# Mutations in a minibinder against tRNA pseudouridine synthase A

The target, tRNA pseudouridine synthase A from Bacillota: MRNFKIVLQYEGTRYKGWQKQGKGEGDSSSSASPENTIQGKLERLLSRIAGKPVEIQGSGRTDAGVHAYGQVANFHMDTDDTPEALMEKINSYLPEDIGVISVEEVPERFHSRLNAKSKTYRYRVLNNAVPHIFERRYVYQVPEHLDMEAMRRAAILLTGSHDFKAFTSAKKGKKSTVRTVDSIQIDRVGDEIHFTFSGNGFLYHMVRILMGTLLEVGTGAKKPEDMTAILESGSRECAGPLVPACGLALMEVRYS

The starting binder, 81 residues long: QEPLTDEETRIFMRFFDRFLDLVVGKGDYDEDEEEEDDGDGLDLDFDEIQFDPNDDEDIYSSFEQYMRPKLKARRERLQQQ

A model of the two together, with the target as the first chain:
Amino acid sequence: MRNFKIVLQYEGTRYKGWQKQGKGEGDSSSSASPENTIQGKLERLLSRIAGKPVEIQGSGRTDAGVHAYGQVANFHMDTDDTPEALMEKINSYLPEDIGVISVEEVPERFHSRLNAKSKTYRYRVLNNAVPHIFERRYVYQVPEHLDMEAMRRAAILLTGSHDFKAFTSAKKGKKSTVRTVDSIQIDRVGDEIHFTFSGNGFLYHMVRILMGTLLEVGTGAKKPEDMTAILESGSRECAGPLVPACGLALMEVRYS
Amino acid sequence: QEPLTDEETRIFMRFFDRFLDLVVGKGDYDEDEEEEDDGDGLDLDFDEIQFDPNDDEDIYSSFEQYMRPKLKARRERLQQQ
Repeated sequence: MRNFKIVLQYEGTRYKGWQKQGKGEGDSSSSASPENTIQGKLERLLSRIAGKPVEIQGSGRTDAGVHAYGQVANFHMDTDDTPEALMEKINSYLPEDIGVISVEEVPERFHSRLNAKSKTYRYRVLNNAVPHIFERRYVYQVPEHLDMEAMRRAAILLTGSHDFKAFTSAKKGKKSTVRTVDSIQIDRVGDEIHFTFSGNGFLYHMVRILMGTLLEVGTGAKKPEDMTAILESGSRECAGPLVPACGLALMEVRYS
Repeated sequence: QEPLTDEETRIFMRFFDRFLDLVVGKGDYDEDEEEEDDGDGLDLDFDEIQFDPNDDEDIYSSFEQYMRPKLKARRERLQQQ
């Protein structure tokens, strides 16, 4: 059985996220709701191509409404197709808001989540009171003044290996909430501010909560120094709000 | 070692992804899973699996060592039906 690694892009606007929901699978005649996920759509078309069930593993789950420029996934399939022919078949069945940009055959034991070394997310803030209508699905408009240097100082304190329990919506206590954030880059690009997060993996809602917290530092509602106290608290209530999904995109997953 | 069937490969990768998510805590984990589904007739206890969380190869091999006997036993049960 051959193992294929794909890199794909998607506009998340119309989808309930990456992850297929198990509960919707039990009602085959009315299972339309689970296919509103990226995973669900991919599994259906791959299973049709293979003539038997195919399951796909993603490098990570993206929330409802979150975009991807470089999501990585893998699946096992018994096929005679070349990677190039398989890519053409997959794309011919995909809707216009999902596209596979590469297919590669990989070792049998490759797993897109296990073997990932780093992930990069970008959040786009429109820092202007004048809307940018054509970008409305990809930016979060914040018309207030944002203190860039305060946010950069806060970002430095959030960088490194920490217990990020305060920055997740996950409620289970059995799993490690320690993650390594390698960098948080904050750049003004015209009327936008781009926040680029790289790390070894991010907890549920983590990037969006980090963003909400950085924006509160930018407006002066929090001080940069508060980051240390928030991390130590382990308390979600101390961190900032969950920002809109539409500003967030998964840019890249690195394996080397 | 005997190759897994297509169905067994699918089951293996499904539970491996769940193991990574629920026990190892690797990568982007997310919401609580409140349901357990044993639709494949497997009685699994991921807490039995010993592994080095900093060694991807050990994580895979430790899970594989646990799962292969379970999948072999399942294959044998299905062949007797």

The site includes a helical patch at the target's Arg113 and Leu114, neighboring strands, and loops rich in lysine and arginine. The binder meets it with two helices and the long acidic loop between them.

All structures and binding effects here are computed predictions, not experimental measurements. Every mutation is in the binder, and each mutant is built from and compared with the best design so far.

## Aspartate 6 to serine, glutamate 33 to valine

What follows when two acids give way to uncharged Ser6 and Val33?

Result: The mutant comes out ahead in the prediction, and both mutations are kept. In helix 1, Asp6 touches the target's Met1 and pairs with its Lys52, but lies near its like-charged Asp78. Ser6 instead hydrogen-bonds to Asp78, possibly easing repulsion. Loop position 33 makes no lasting contact either way, though neither mutation can be credited alone.

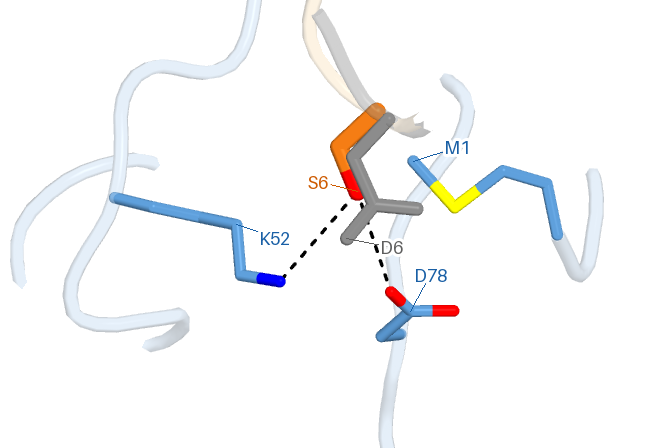
Aspartate 6 to serine, with the old side chain gray, the new one orange, and the target's Met1, Lys52 and Asp78 blue. Throughout, dashed lines are the polar contacts of just the one model drawn; the text follows the consensus of the predictions, so the two can differ.

## Aspartate 30 to arginine, tyrosine 60 to tryptophan

How does the binder fare with positive Arg30 in the loop and bulkier Trp60 in helix 2?

Result: Predicted affinity is about the same, and neither mutation is kept. Arg30 exchanges a salt bridge to the target's Lys175 for contact with its Gln19 and Arg61. Trp60 rests against the target's Arg109 and Leu114 as tyrosine does, so the larger ring finds no new partner.

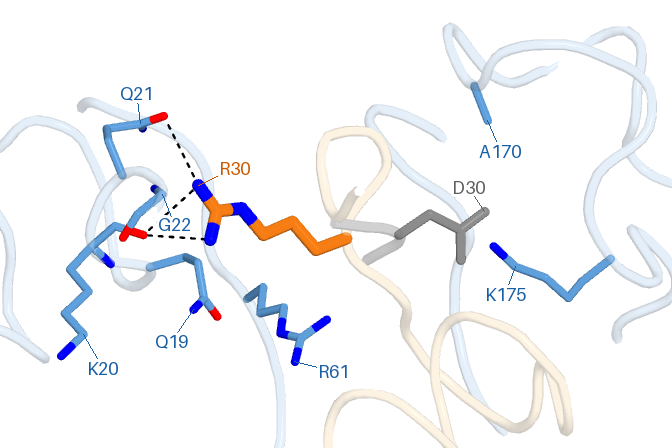
Aspartate 30 to arginine, with the target's Gln19, Arg61 and Lys175.

## Aspartate 56 to asparagine

What does Asn56, similar in shape but uncharged, do in helix 2?

Result: It is predicted to be harmless, but is not adopted. The salt bridge to the target's Lys117 goes. Asn56 stays against the target's Leu114 and hydrogen-bonds to its backbone, which may compensate.

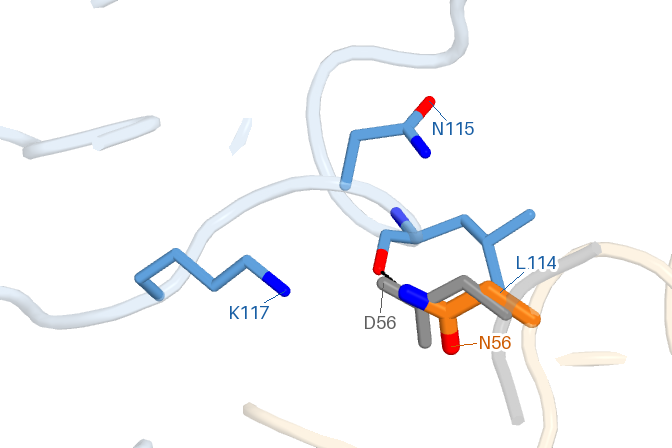
Aspartate 56 to asparagine, beside the target's Leu114, Asn115 and Lys117.

## Methionine 13 to asparagine, aspartate 28 to methionine

What if helix 1 takes a polar Asn13 while the loop takes a nonpolar Met28?

Result: Predicted affinity decreases, and the pair is dropped. Asp28 forms a salt bridge with the target's Lys119 and hydrogen bonds with its Tyr121 and Phe202 backbone. Met28 merely leans on the target's Arg61. Asn13 keeps methionine's target neighbors, Gln57 and His76, now hydrogen-bonding to the latter. The lost network at position 28 is thus the likelier cause.

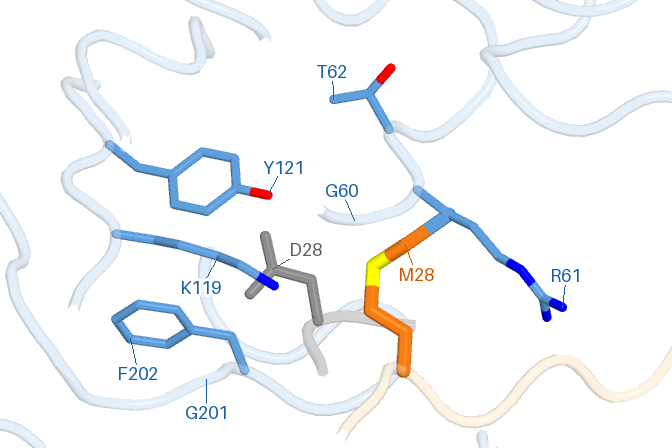
Aspartate 28 to methionine, among the target's Arg61, Lys119, Tyr121 and Phe202.

## Glutamate 35 to tyrosine

Does it matter if a loop acid becomes aromatic Tyr35?

Result: This mutant is superior by the score and becomes the best design so far. Glu35 has no regular partner, whereas Tyr35 hydrogen-bonds to the target's Arg61. The binder's Asp32 also gains contact with the target's Lys172, so tyrosine may help settle this stretch against the surface.

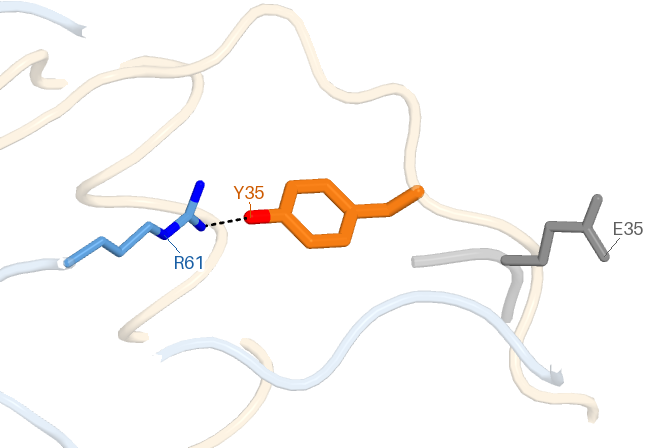
Glutamate 35 to tyrosine near the target's Arg61, with the old binder overlaid on the new pose.

## Leucine 20 to methionine, glutamate 57 to aspartate

What do conservative swaps to Met20 and Asp57, one in each helix, bring?

Result: The prediction is about level, and neither is retained. Met20 still touches the target's Arg113 and Leu114 but leaves its His111. Asp57 replaces a salt bridge to the target's Arg109 with a backbone hydrogen bond. The binder's Lys26, Tyr35 and Glu64 lose interactions too, so the contacts do not explain the tie.

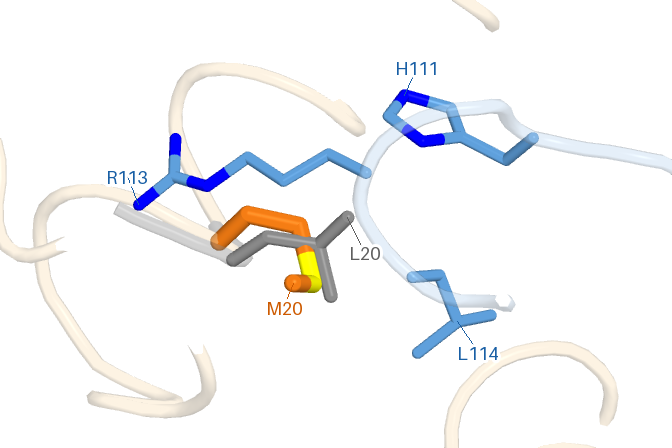
Leucine 20 to methionine, with the target's His111, Arg113 and Leu114.

## Serine 6 to aspartate, aspartate 30 to glycine

What happens when Asp6 returns and Gly30 removes a loop side chain?

Result: Predicted affinity increases, and both mutations carry forward. Ser6 by now only grazes the target, while Asp6 regains contact with the target's Met1 and Lys52, despite its nearby Asp78. Gly30 gives up a salt bridge, at this stage to the target's Arg113. The binder's Val33 meets the target's Gln19, and its Asp32 leaves the target's Lys172. Glycine's flexibility may let the loop fit differently, but the two effects are not separated.

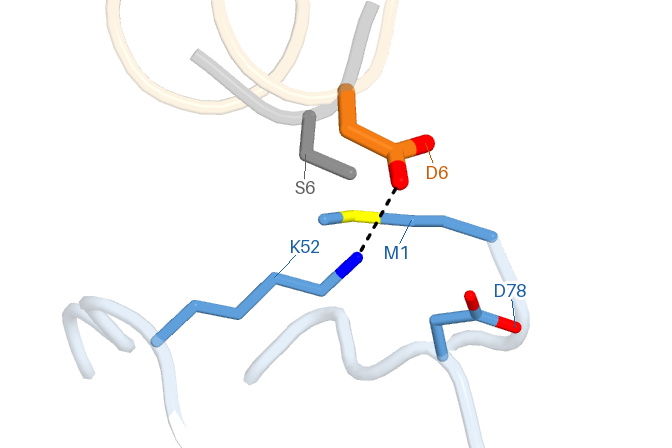
Serine 6 to aspartate, with the target's Met1, Lys52 and Asp78.

## Tyrosine 60 to phenylalanine

How does Phe60, the same ring without its hydroxyl, compare?

Result: By the model, binding is about as likely, and tyrosine stays. Both rings lie against the target's Arg109 and Leu114, suggesting that the hydroxyl adds little.

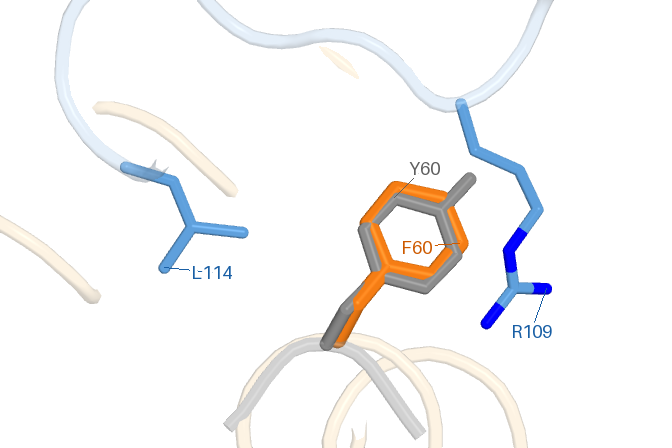
Tyrosine 60 to phenylalanine, beside the target's Arg109 and Leu114.

## Leucine 20 to alanine, lysine 26 to asparagine

What comes of shortening two side chains, to Ala20 in helix 1 and Asn26 in the loop?

Result: The mutant comes out far behind in the prediction and is discarded. Leu20 covers the target's His111, Arg113 and Leu114, while Lys26 touches that same leucine and makes a backbone hydrogen bond to Arg113. Their replacements hardly reach the surface, and the binder's Asp28, Tyr29 and Tyr60 also lose contacts. Poorer packing here probably unsettles neighboring regions, although each mutation's share is unknown.

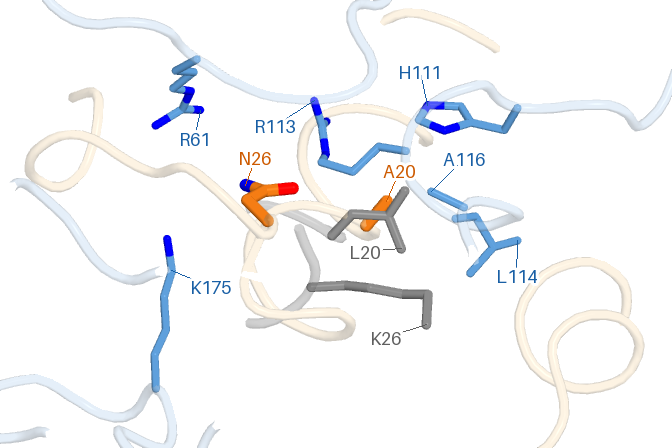
Leucine 20 to alanine and lysine 26 to asparagine, with the target's His111, Arg113 and Leu114.

## Glycine 25 to aspartate

How does the start of the loop respond to an added side chain, Asp25?

Result: Predicted affinity holds roughly steady, so glycine remains. A backbone hydrogen bond to the target's Arg179 gives way to a bond with its Ser176 backbone. The binder's Asp17 also trades a salt bridge to the target's Arg113 for a hydrogen bond to its His111. These exchanges may cancel.

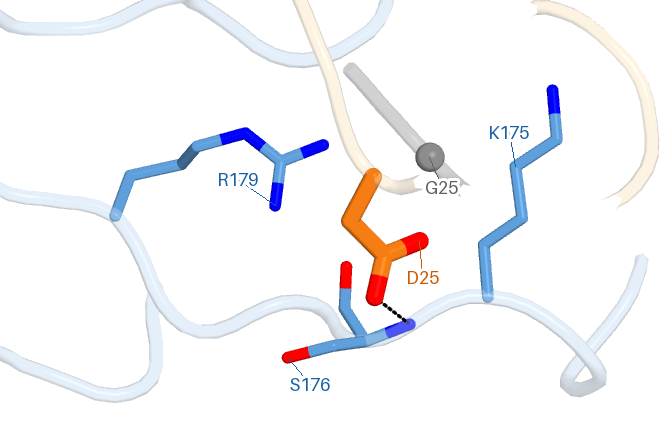
Glycine 25 to aspartate, near the target's Lys175, Ser176 and Arg179.

## Arginine 14 to glutamine, aspartate 56 to phenylalanine

What if each helix loses a charge, through Gln14 and Phe56?

Result: The pair is predicted to be harmful and is set aside. Gln14 still touches the target's Glu55 but cannot form arginine's salt bridge. Phe56 lies against the target's Leu114 and Asn115, without the bridge to its Lys117. Since Asn56 loses that bridge at no evident cost, the missing Arg14 charge or phenylalanine's bulk is more suspect.

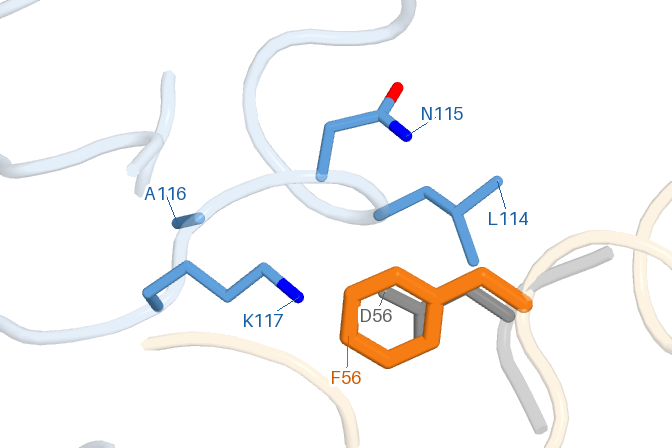
Aspartate 56 to phenylalanine, with the target's Leu114, Asn115 and Lys117.

## Leucine 22 to phenylalanine

What does a larger, aromatic Phe22 do late in helix 1?

Result: The model makes this mutant less likely to bind, and leucine stays. Either residue only brushes the target near its Lys175. Elsewhere, contacts come and go: the binder's Asp21 gains a salt bridge to the target's Arg113, but its Leu20 and Asp28 stop packing against the target's Arg113 and Tyr121, respectively. The cost may be indirect, and the local contacts do not explain it.

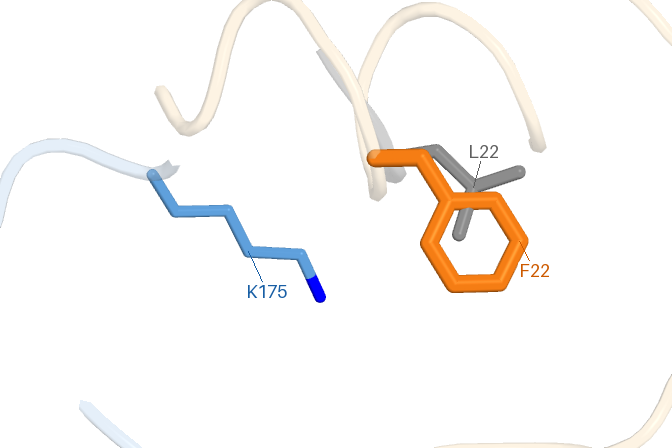
Leucine 22 to phenylalanine, beside the target's Lys175.

## Arginine 10 to tyrosine, aspartate 28 to phenylalanine

How do aromatic Tyr10 and Phe28 compare with the charged residues they replace?

Result: The mutant is inferior by the score and is not kept. In helix 1, Tyr10 touches the target's Val54, giving up its Pro53 and the salt bridge to its Glu55. In the loop, Phe28 rests on the target's Arg61 and loses aspartate's polar network, as Met28 does. This again suggests that position 28 suits a small acid, though neither mutant isolates it.

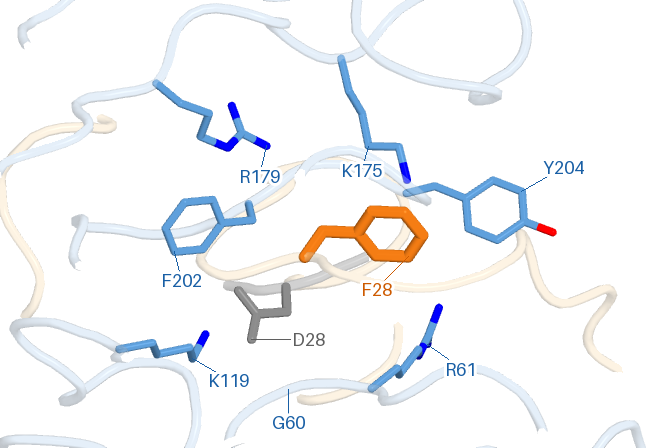
Aspartate 28 to phenylalanine, among the target's Gly60, Arg61, Lys119 and Phe202.

## Aspartate 38 to glutamine, aspartate 56 to alanine

What is the effect of removing two acids with Gln38 and Ala56?

Result: Together they are predicted to be harmless, though neither is adopted. Loop position 38 has no persistent partner before or after, while the binder's Glu36 gains a hydrogen bond to the target's Lys23 backbone. Ala56 still touches the target's Leu114, and the bridge to its Lys117 again looks dispensable.

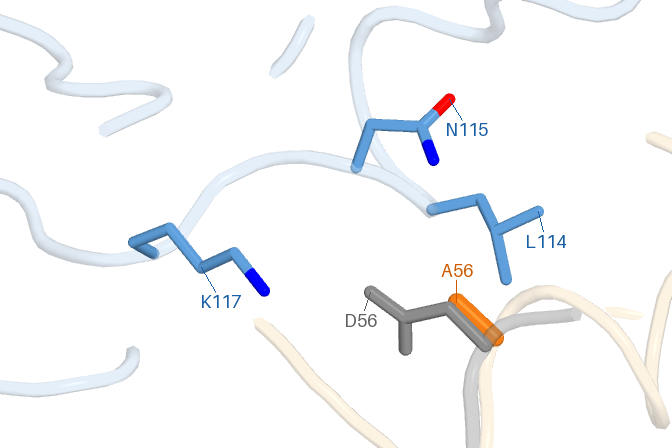
Aspartate 56 to alanine, with the target's Leu114, Asn115 and Lys117.

## Glycine 30 to aspartate, tyrosine 60 to tryptophan

Where does the binder stand with Asp30 restored alongside Trp60?

Result: It comes out behind in the prediction, and both mutations are dropped. Asp30 forms a salt bridge with the target's Lys175, but the binder's Tyr29 moves from the target's Lys175 and Leu203 to its Arg61. The binder's Glu31 also leaves the target's Tyr204. Trp60 keeps tyrosine's partners and appears in an earlier neutral pair, so the rearranged loop is the likelier cause.

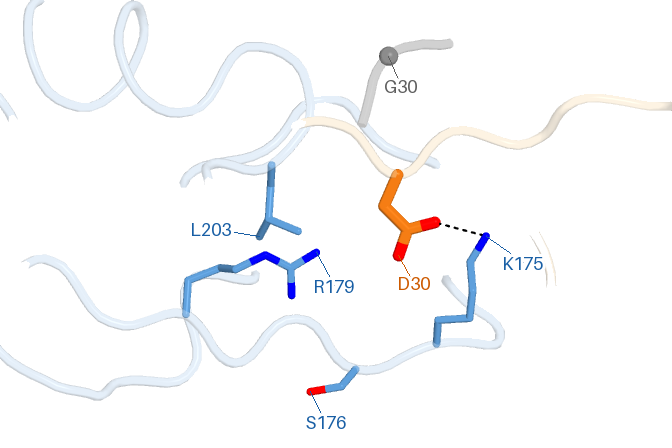
Glycine 30 to aspartate near the target's Lys175 and Leu203, with the old binder overlaid on the new pose.

## What this target wants from a binder

The best design overall comes out far ahead of the start in the prediction. It carries aspartate 30 to glycine, glutamate 33 to valine and glutamate 35 to tyrosine, with position 6 back at aspartate.

Its sequence: QEPLTDEETRIFMRFFDRFLDLVVGKGDYGEDVEYEDDGDGLDLDFDEIQFDPNDDEDIYSSFEQYMRPKLKARRERLQQQ

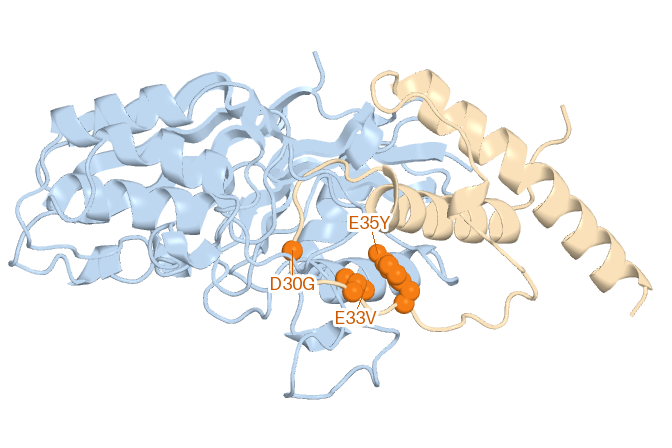
The final complex, with the target pale blue, the binder pale orange and side chains that differ from the start as orange spheres.

The predictions favor close packing around the target's Leu114. On the binder, that means a sizable nonpolar residue at 20 (leucine or methionine), the long Lys26 and an aromatic ring at 60. They also favor matched charges: the binder's Asp28 at the target's Lys119, Tyr121 and Phe202, and the binder's Arg10 and Arg14 at the target's Glu55. Much of this is inferred from paired mutations.

Although the site is rich in positive charge, not every binder acid appears useful. The favored loop has Gly30, Val33 and Tyr35, and position 56 tolerates asparagine or alanine. The predictions argue against shortening positions 20 and 26 together, placing a hydrophobic residue at 28, removing the arginines at 10 and 14, or putting phenylalanine at 22.